# Exploring substitutions in an antibody against a Bacteroidota protein

Near the target's C-terminus sat a lysine that offered a binder a charged tip, a hydrocarbon stem and a backbone available for hydrogen bonding. The target was a Bacteroidota protein annotated as a nuclear pore complex subunit, possibly just one domain of it.

Target sequence: MEGLELNALKISGNSYRPEVDFNPQTGDLIISGRSILENSPKFYDPIMDWFKAYAHRPAEKTRFHIKLDYFNTSSSKSLLNIIEILDEMHQSGKHIEILWYYSDEDMEELGEDYSHMIDIPFSFLKLN

Starting antibody Fv: VH: QVQLVQSGAEVKKPGSSVKVSCKASGGTFSKYAISWVRQAPGQGLEWMGGILPIKGATNYAQKFQGRVTITADESTSTAYMELSSLRSEDTAVYYCARGKPYDKYGPMDVWGKGTTVTVSS VL: QSVLTQPPSVSAAPGQKVTISCSGSSSNLGELAGSWYQQLPGTAPKLLIYDNNKRPSGIPDRFSGSKSGTSATLGITGLQTGDEADYYCGTVDDSGSIVAVFGGGTKLTVL

Here is the predicted structure of the unmutated complex.
């Protein structure tokens, strides 16, 4: 059952980059805050590499918590690429959920747009 | 105006199963999750689970996991809740409800009138 | 059992104001929006308040909601005998699998 274990990924956030807290043992993967990055690949490419490694031996249940207040166009593409890795895992029979937290209608609509592009079930959770 | 029309009252024996229907009329079905909430006599509301028909995605409360099956038929705009291995404490009114598109958890602004299920020997 | 705690009953005279409390935790009301439902005797629940403090169309403004920390409050002013009902708070809990949760209910008696 247990093989080589992937280390947790923790990145502190600030006013323009998100906080990341990924626990590969529990499958609770959390990204939160704001993503207004001009060079989003520099931030997101290591996260993508982490997800690719995670996909080999995921937790029994994976819950990706997306608690972003805002993200720009560059970040939007990077987030979609991550979600597509999860969608491939889901299509192969892995248990994947996406939890989309929102505080306003614009963020809710963005989550709905993502949910229409892939097969993973989204849960929409109203903050406040 | 969307309405949720539920099947009629049922009397069941312990150990049997019941299947309650919930037909949505006057609106769209597939993008709206249907939740099931029950209320035993003199008791509060219990969320049992829900289904999002367009994705076939279900979630169940832990208490009912293994005994409840929630399904949907898009061609008839009808959701179903089946509860197996019935006991006397399953005597309750069973409601279907919905809220916003894609939201299995609430808030729920449209409710069926309820289906009384009585479990007695 | 119920992760949201409500008083079992409250009472007030016609024309008065009453509040009903709902205590939750950081995994539900502390982070996620709350709602309130009215259940008149023999009827299905009816949504009174969503998103902590918003009223659906058709709900009079004498019903109000607020949230502070992990607690929600329903306020009813100008109390009428027709307000005699059971009141439930509701929200989502994300501490494990995502579930909807309701409070145990509060019976409002108008004296």
């Amino acid at each position: 059952m247990e093989g080589l274990e992937l280390n947790a990924l923790k990145i502190s956030g600030n006013s323009y980059r998100p906080e990341v807290d990924f626990n590969p043992q529990t499958g609770d993967l959390i990204i939160s805050g704001r993503s207004i990055l001009e060079n989003s690949p520099k931030f997101y490419d290591p996260i993508m590499d982490w997800f690719k490694a995670y996909a080999h031996r995921p937790a029994e249940k994976t819950r990706f918590h997306i608690k972003l207040d805002y993200f720009n166009t560059s970040s939007s593409k990077s987030l979609l690429n991550i979600i597509e890795i999860l969608d491939e895992m889901h299509q192969s029979g892995k248990h994947i959920e996406i939890l989309w937290y929102y505080s306003d209608e614009d963020m809710e609509e963005l989550g709905e747009d993502y949910s229409h592009m892939i097969d993973i079930p989204f849960s929409f959770l109203k903050l406040n | 105006q969307v309405q949720l029309v539920q099947s009629g009252a049922e009397v069941k024996k312990p150990g049997s199963s019941v299947k309650v229907s919930c037909k949505a009329s006057g609106g769209t079905f597939s993008k709206y999750a249907i939740s099931w909430v029950r209320q035993a006599p003199g008791q509060g509301l219990e969320w049992m689970g829900g289904i999002l028909p367009i994705k076939g995605a279900t979630n169940y409360a832990q208490k009912f996991q293994g005994r409840v099956t929630i399904t949907a038929d898009e061609s008839t705009s009808t959701a179903y809740m089946e509860l197996s291995s019935l006991r006397s404490e399953d005597t309750a009114v069973y409601y279907c409800a919905r809220g916003k598109p894609y939201d299995k958890y609430g808030p729920m602004d449209v409710w069926g009138k309820g289906t009384t299920v009585t479990v007695s020997s | 059992q119920s992760v949201l705690t409500q008083p079992p009953s409250v009472s007030a005279a016609p024309g008065q104001k009453v509040t009903i409390s709902c205590s939750g935790s950081s995994s539900n009301l502390g982070e996620l929006a709350g709602s309130w439902y009215q259940q008149l005797p023999g009827t299905a629940p009816k949504l009174l308040i969503y998103d902590n403090n918003k009223r659906p169309s058709g709900i009079p403004d004498r019903f109000s909601g607020s949230k502070s920390g992990t607690s929600a409050t329903l306020g009813i002013t100008g109390l009428q005998t027709g307000d005699e009902a059971d009141y439930y708070c509701g929200t989502v809990d994300d501490s494990g699998s995502i579930v909807a949760v309701f409070g145990g209910g509060t019976k409002l008696t108008v004296l």

The structures and binding effects below were a prediction model's presumably sensible guesses, and none was measured. HC and LC mark the antibody's heavy and light chains, each numbered sequentially. Every variant was built on and compared with the best design so far, called the reference.

## HC Lys55Leu and Tyr105Thr

HC Lys55, in CDR-H2, hydrogen-bonded to the backbone of target Ser115 and Ile118, while HC Tyr105, in CDR-H3, grazed target Ser123 and Leu125. Computed binding went down sharply, and the starting design remained the reference. The variant could not be placed reliably, perhaps because leucine cannot donate lysine's side-chain hydrogen bonds.

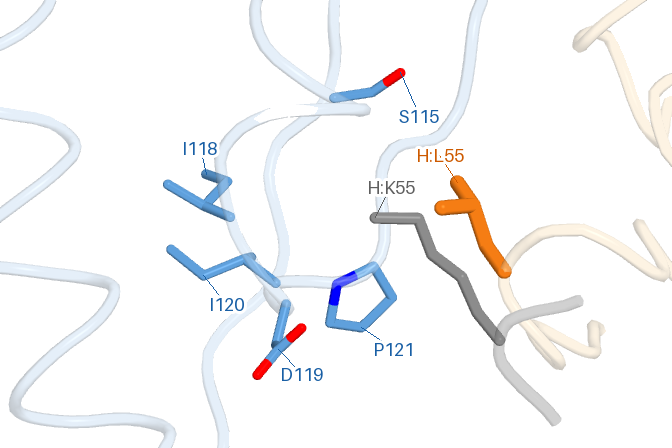
HC Lys55Leu near target Ser115 and Ile118, with the old side chain gray, the new one orange and target residues blue. The close-ups each come from a single predicted structure, whose polar contacts are dashed; the text goes by what most predictions agree on, which may be fewer bonds.

## HC Tyr102Phe and Tyr105Lys; LC Glu31Gly and Ile98Gly

HC Tyr102 lay against target Glu112 and Phe124 and hydrogen-bonded to His116, whereas HC Tyr105 was marginal. LC Glu31, in CDR-L1, formed a salt bridge with target Lys67 and contacted Leu127 and Asn128. LC Ile98, in CDR-L3, covered target Leu99 and Leu125.

The modelled interface deteriorated, and the variant was dropped. Its geometry was uncertain, but the glycines may have sacrificed packing and loosened their loops.

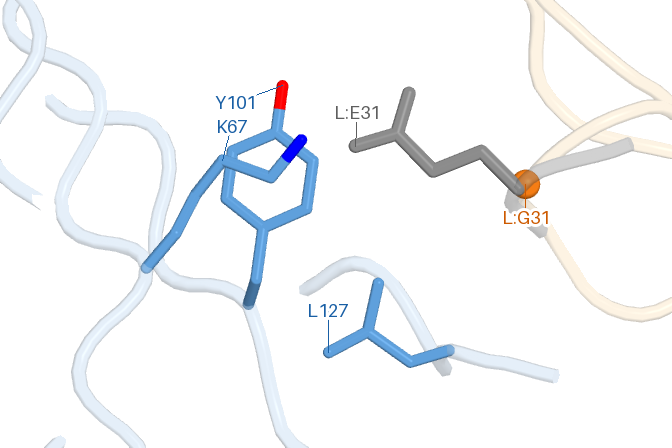
LC Glu31Gly beside target Lys67, Tyr101 and Leu127.

## HC Lys55Phe and Tyr105Ile; LC Glu31Leu and Asp94Val

Hydrophobic residues replaced those at three familiar positions and LC Asp94, which hydrogen-bonded to target Tyr101. A large fall in computed binding left the reference unchanged. No dependable arrangement emerged, although losing the hydrogen bonds of HC Lys55 was again a plausible cause.

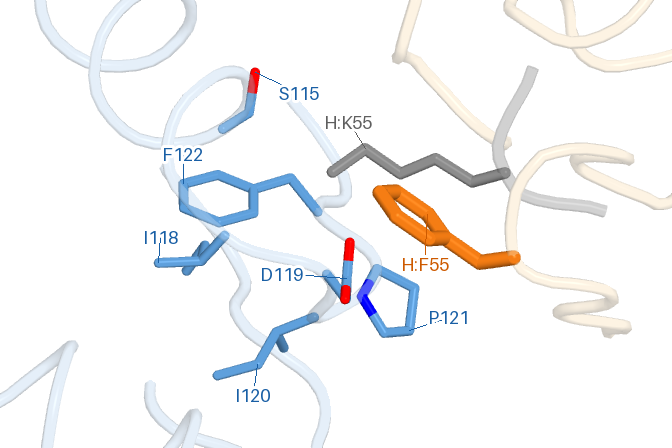
HC Lys55Phe near target Ser115, Ile118 and Pro121.

## HC Tyr102Val and Asp103Trp; LC Glu31Trp

Valine replaced the HC ring lying against target Phe124. Tryptophans replaced HC Asp103, which brushed that same residue, and LC Glu31, the partner of target Lys67. The modelled interface deteriorated greatly, so none was kept. New contacts were unclear, but removing a fitted ring and adding bulk elsewhere probably spoiled the match in shape.

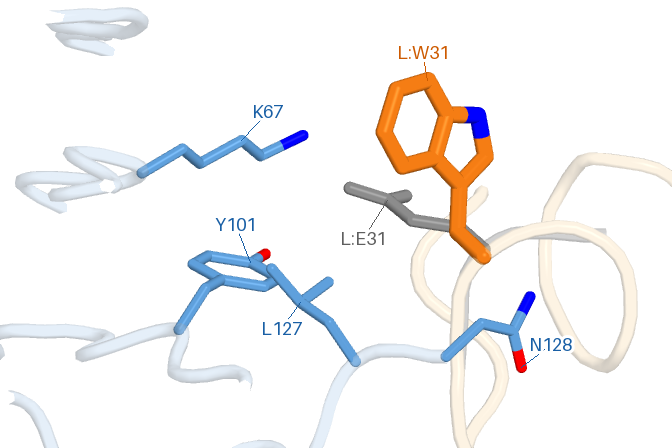
LC Glu31Trp with target Lys67, Tyr101, Leu127 and Asn128.

## HC Tyr105Asn; LC Ala33Glu

LC Ala33 nestled against target Lys126 and shared a backbone hydrogen bond with it, while HC Tyr105 made only glancing contact. Computed binding dropped steeply, and the reference stood. The prediction settled on no clear complex. Although glutamate complements lysine in charge, it may have been too large for this close approach.

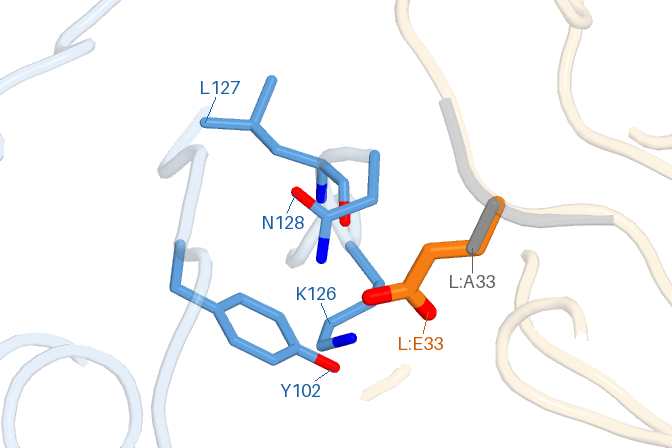
LC Ala33Glu, overlaid on the reference pose, near target Lys126.

## HC Lys31Gly; LC Asp51Arg and Gly96Gln

LC Asp51, in CDR-L2, formed a salt bridge with target Lys126. LC Gly96 skimmed target Arg63, and HC Lys31 had no lasting contact. This variant was discarded after the modelled interface deteriorated severely. Its placement was doubtful, but arginine facing lysine would likely have turned attraction into repulsion.

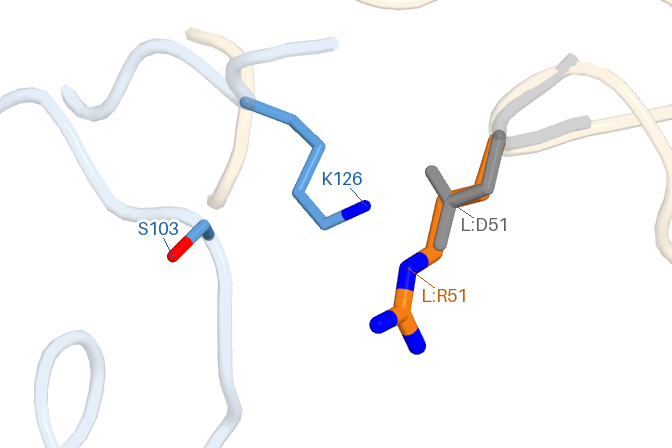
LC Asp51Arg, overlaid on the reference pose, near target Ser103 and Lys126.

## HC Ala57Val; LC Leu29Asn

HC Ala57 rested on target Pro121, and LC Leu29 just reached target Asn128. Computed binding went far down, and neither substitution was retained. With no trustworthy structure, the contacts gave no explanation. Valine might have crowded the proline, or the leucine might have supported CDR-L1 from within.

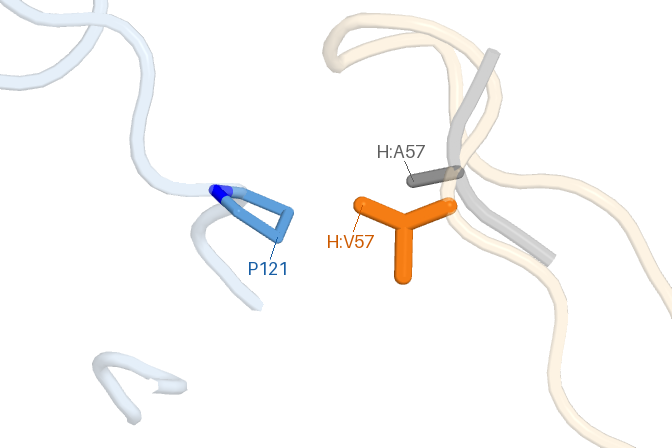
HC Ala57Val, overlaid on the reference pose, beside target Pro121.

## HC Tyr102Val; LC Glu31Leu, Leu32Tyr and Ala33Gln

LC Leu32 sat against target Tyr101, Leu125 and Leu127, and its two neighbours bonded to the target's backbone. All three changed, along with the HC ring facing target Phe124. The modelled interface deteriorated badly, leaving the reference in place. Larger side chains at LC 32 and 33 may have disrupted the backbone pairing, though no reliable model showed this.

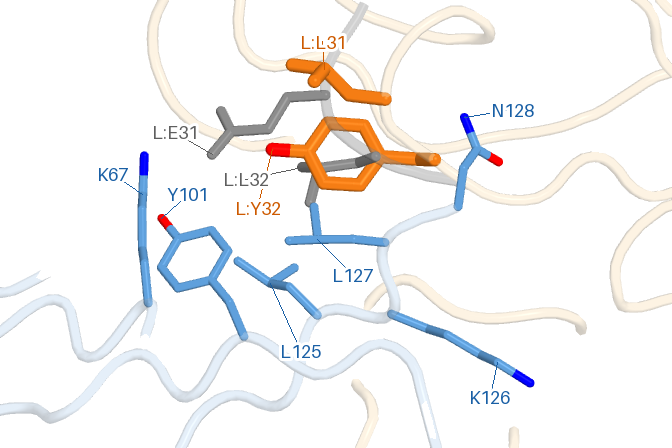
LC Leu32Tyr and Glu31Leu near target Tyr101, Leu125 and Leu127.

## HC Asp103Asn; LC Ser97Asp

HC Asp103 touched target Phe124 only lightly, and LC Ser97 had no regular partner. Computed binding went up, making this variant the reference.

LC Asp97 formed salt bridges with target Lys61 and Arg63, while HC Asn103 still only brushed target Phe124. Elsewhere, LC Val92 gained packing against target Leu125 and LC Asp51 lost its salt bridge. The new charge pairs could have helped, as could removing an acid near the target's acidic helix, but neither substitution was tested alone.

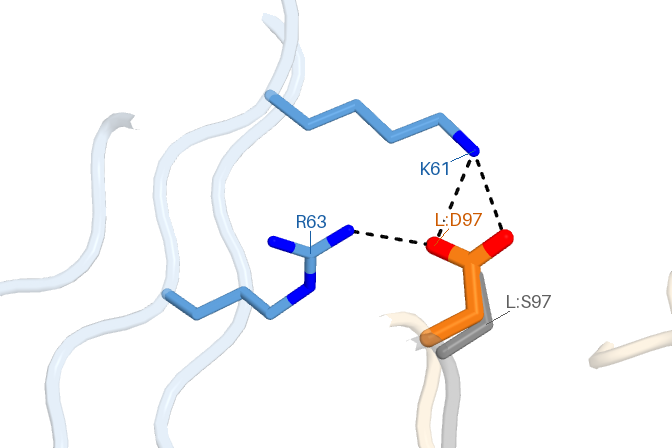
LC Ser97Asp with target Lys61 and Arg63.

## HC Tyr102Phe; LC Glu31Asp, Leu32His and Asn52Ser

HC Tyr102 and LC Asn52 hydrogen-bonded to target His116 and Asn128, respectively. LC Glu31 paired with target Lys67, and LC Leu32 covered the patch around target Leu125. Computed binding fell heavily, so the reference was kept. The complex was poorly defined, but a missing hydroxyl and a polar histidine on a hydrophobic patch were both possible costs.

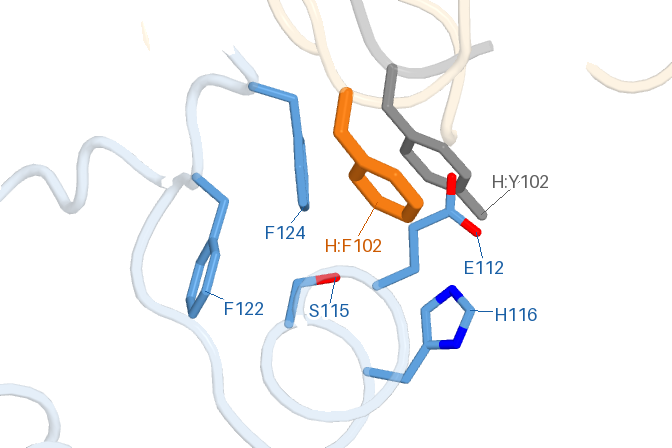
HC Tyr102Phe among target Glu112, His116 and Phe124.

## HC Ala57Ser; LC Asp94Val and Ile98Val

HC Ala57 met target Pro121, LC Asp94 hydrogen-bonded to target Tyr101, and LC Ile98 leaned on target Leu99. The modelled interface improved, and all three substitutions entered the reference.

LC Val94 now packed against target Leu125, and LC Val98 against target Leu99 and Ser123, suggesting that compact hydrophobic groups suited this strand surface. HC Ser57 scarcely reached the proline, and HC Asn59 lost a hydrogen bond to target Glu97. However, HC Tyr102 and Tyr105 gained packing, and LC Asp51 recovered its salt bridge.

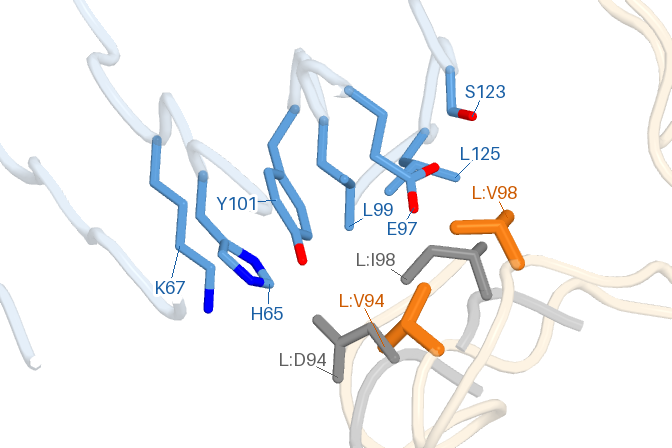
LC Ile98Val and Asp94Val near target Leu99, Tyr101, Ser123 and Leu125.

## HC Asn103Met; LC Gly96Glu

HC Asn103 grazed target Tyr102 and Phe124, as LC Gly96 did target Arg63. Computed binding went down, and the pair was set aside. HC Met103 packed against target Tyr102, Glu108 and Phe124, while LC Glu96 formed no salt bridge. These contacts did not explain the decline, though covering a charged glutamate with methionine may have been costly.

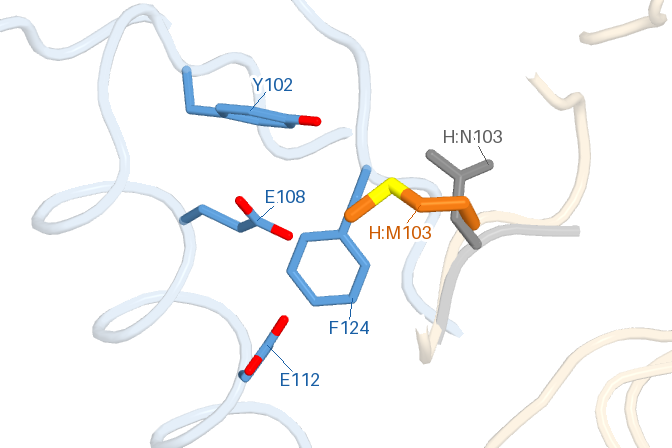
HC Asn103Met among target Tyr102, Glu108, Glu112 and Phe124.

## HC Ile54Leu and Tyr105Val; LC Glu31Leu and Asp97Ser

HC Ile54 had no consistent contact, while HC Tyr105 now packed against and hydrogen-bonded to target Ser123. LC Glu31 paired with target Lys67, and LC Asp97 with target Lys61 and Arg63, though it also lay near target Glu97. Computed binding rose, and this variant became the reference.

LC Leu31 packed against target Tyr101 and Leu127 and kept the backbone bond to Asn128. HC Leu54 and Val105 made faint contacts, and the restored LC Ser97 no steady ones. HC Asn103 gained a hydrogen bond to the backbone of target Phe124, and LC Leu29 one to target Asn128, while LC Lys54 approached the like-charged target Lys126. Packing, hydrogen bonds and relief of repulsion between acids plausibly outweighed the lost salt bridges.

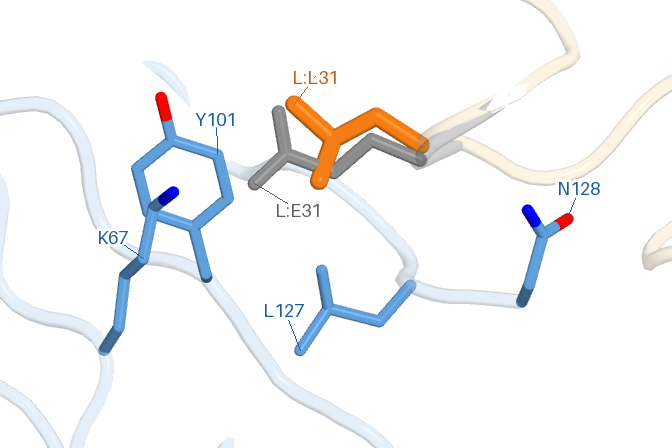
LC Glu31Leu beside target Lys67, Tyr101, Leu127 and Asn128.

## HC Asn103Phe; LC Gly30Tyr, Leu32Phe and Lys54Arg

HC Asn103 bonded to target Phe124, and the backbone of LC Gly30 to target Asn128. LC Leu32 occupied the hydrophobic patch, and LC Lys54 lay near target Lys126. The modelled interface deteriorated drastically, and the reference held. No convincing placement was found, possibly because the aromatic rings crowded closely fitted loops.

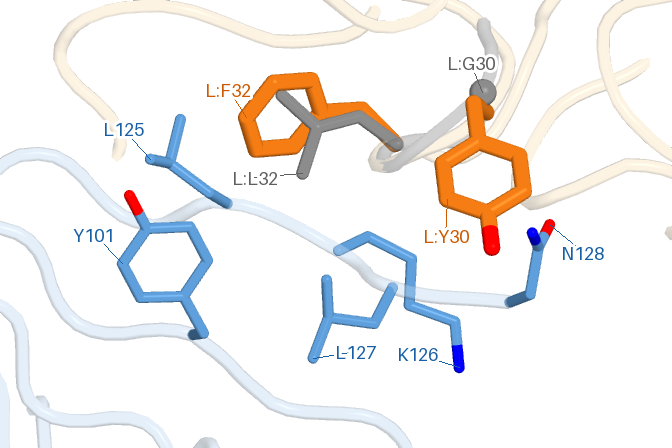
LC Leu32Phe and Gly30Tyr near target Tyr101, Leu125, Leu127 and Asn128.

## The resulting design

The best design carried HC Ile54Leu, Ala57Ser, Asp103Asn and Tyr105Val with LC Glu31Leu, Asp94Val and Ile98Val. Its computed binding was far above that of the start, and its interface was confidently predicted. LC Glu31Leu and Asp94Val had both appeared in discarded variants, a reminder that a combination's outcome need not apply to each member.

Final sequence: VH: QVQLVQSGAEVKKPGSSVKVSCKASGGTFSKYAISWVRQAPGQGLEWMGGILPLKGSTNYAQKFQGRVTITADESTSTAYMELSSLRSEDTAVYYCARGKPYNKVGPMDVWGKGTTVTVSS VL: QSVLTQPPSVSAAPGQKVTISCSGSSSNLGLLAGSWYQQLPGTAPKLLIYDNNKRPSGIPDRFSGSKSGTSATLGITGLQTGDEADYYCGTVDVSGSVVAVFGGGTKLTVL

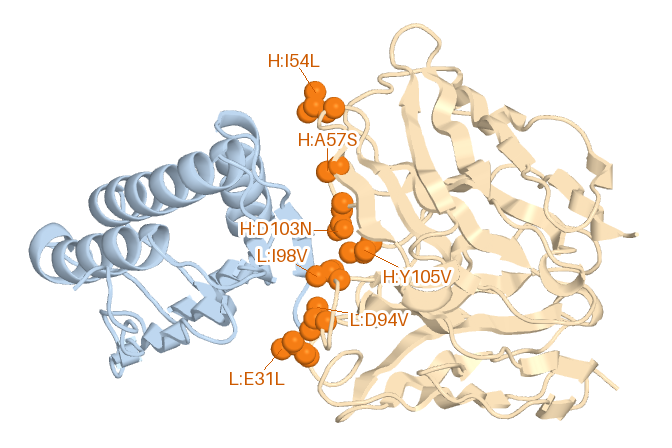
The final complex, with the target pale blue, the antibody pale orange and side chains that differ from the start as orange spheres.

## What the predictions favored

The predictions favored pairing the CDR-L1 backbone with target Lys126 and Asn128, with small residues at LC 30 and 33 and an acid at LC 51 facing the lysine. For target Leu99, Tyr101, Leu125 and Leu127, they favored aliphatic partners: leucines at LC 31 and 32, and valines at LC 92, 94 and 98.

The preferred heavy chain was more polar. HC Lys55 bonded to the target's backbone, HC Lys100 paired with target Glu108, HC Tyr102 offered a ring and hydroxyl to target His116, and HC Asn103 reached the backbone of target Phe124.

Although every variant combined substitutions, the predictions argued against replacing HC Lys55 or Tyr102, putting large hydrophobic groups at HC 103, adding bulk at LC 30, 32 or 33, and making LC 51 positive.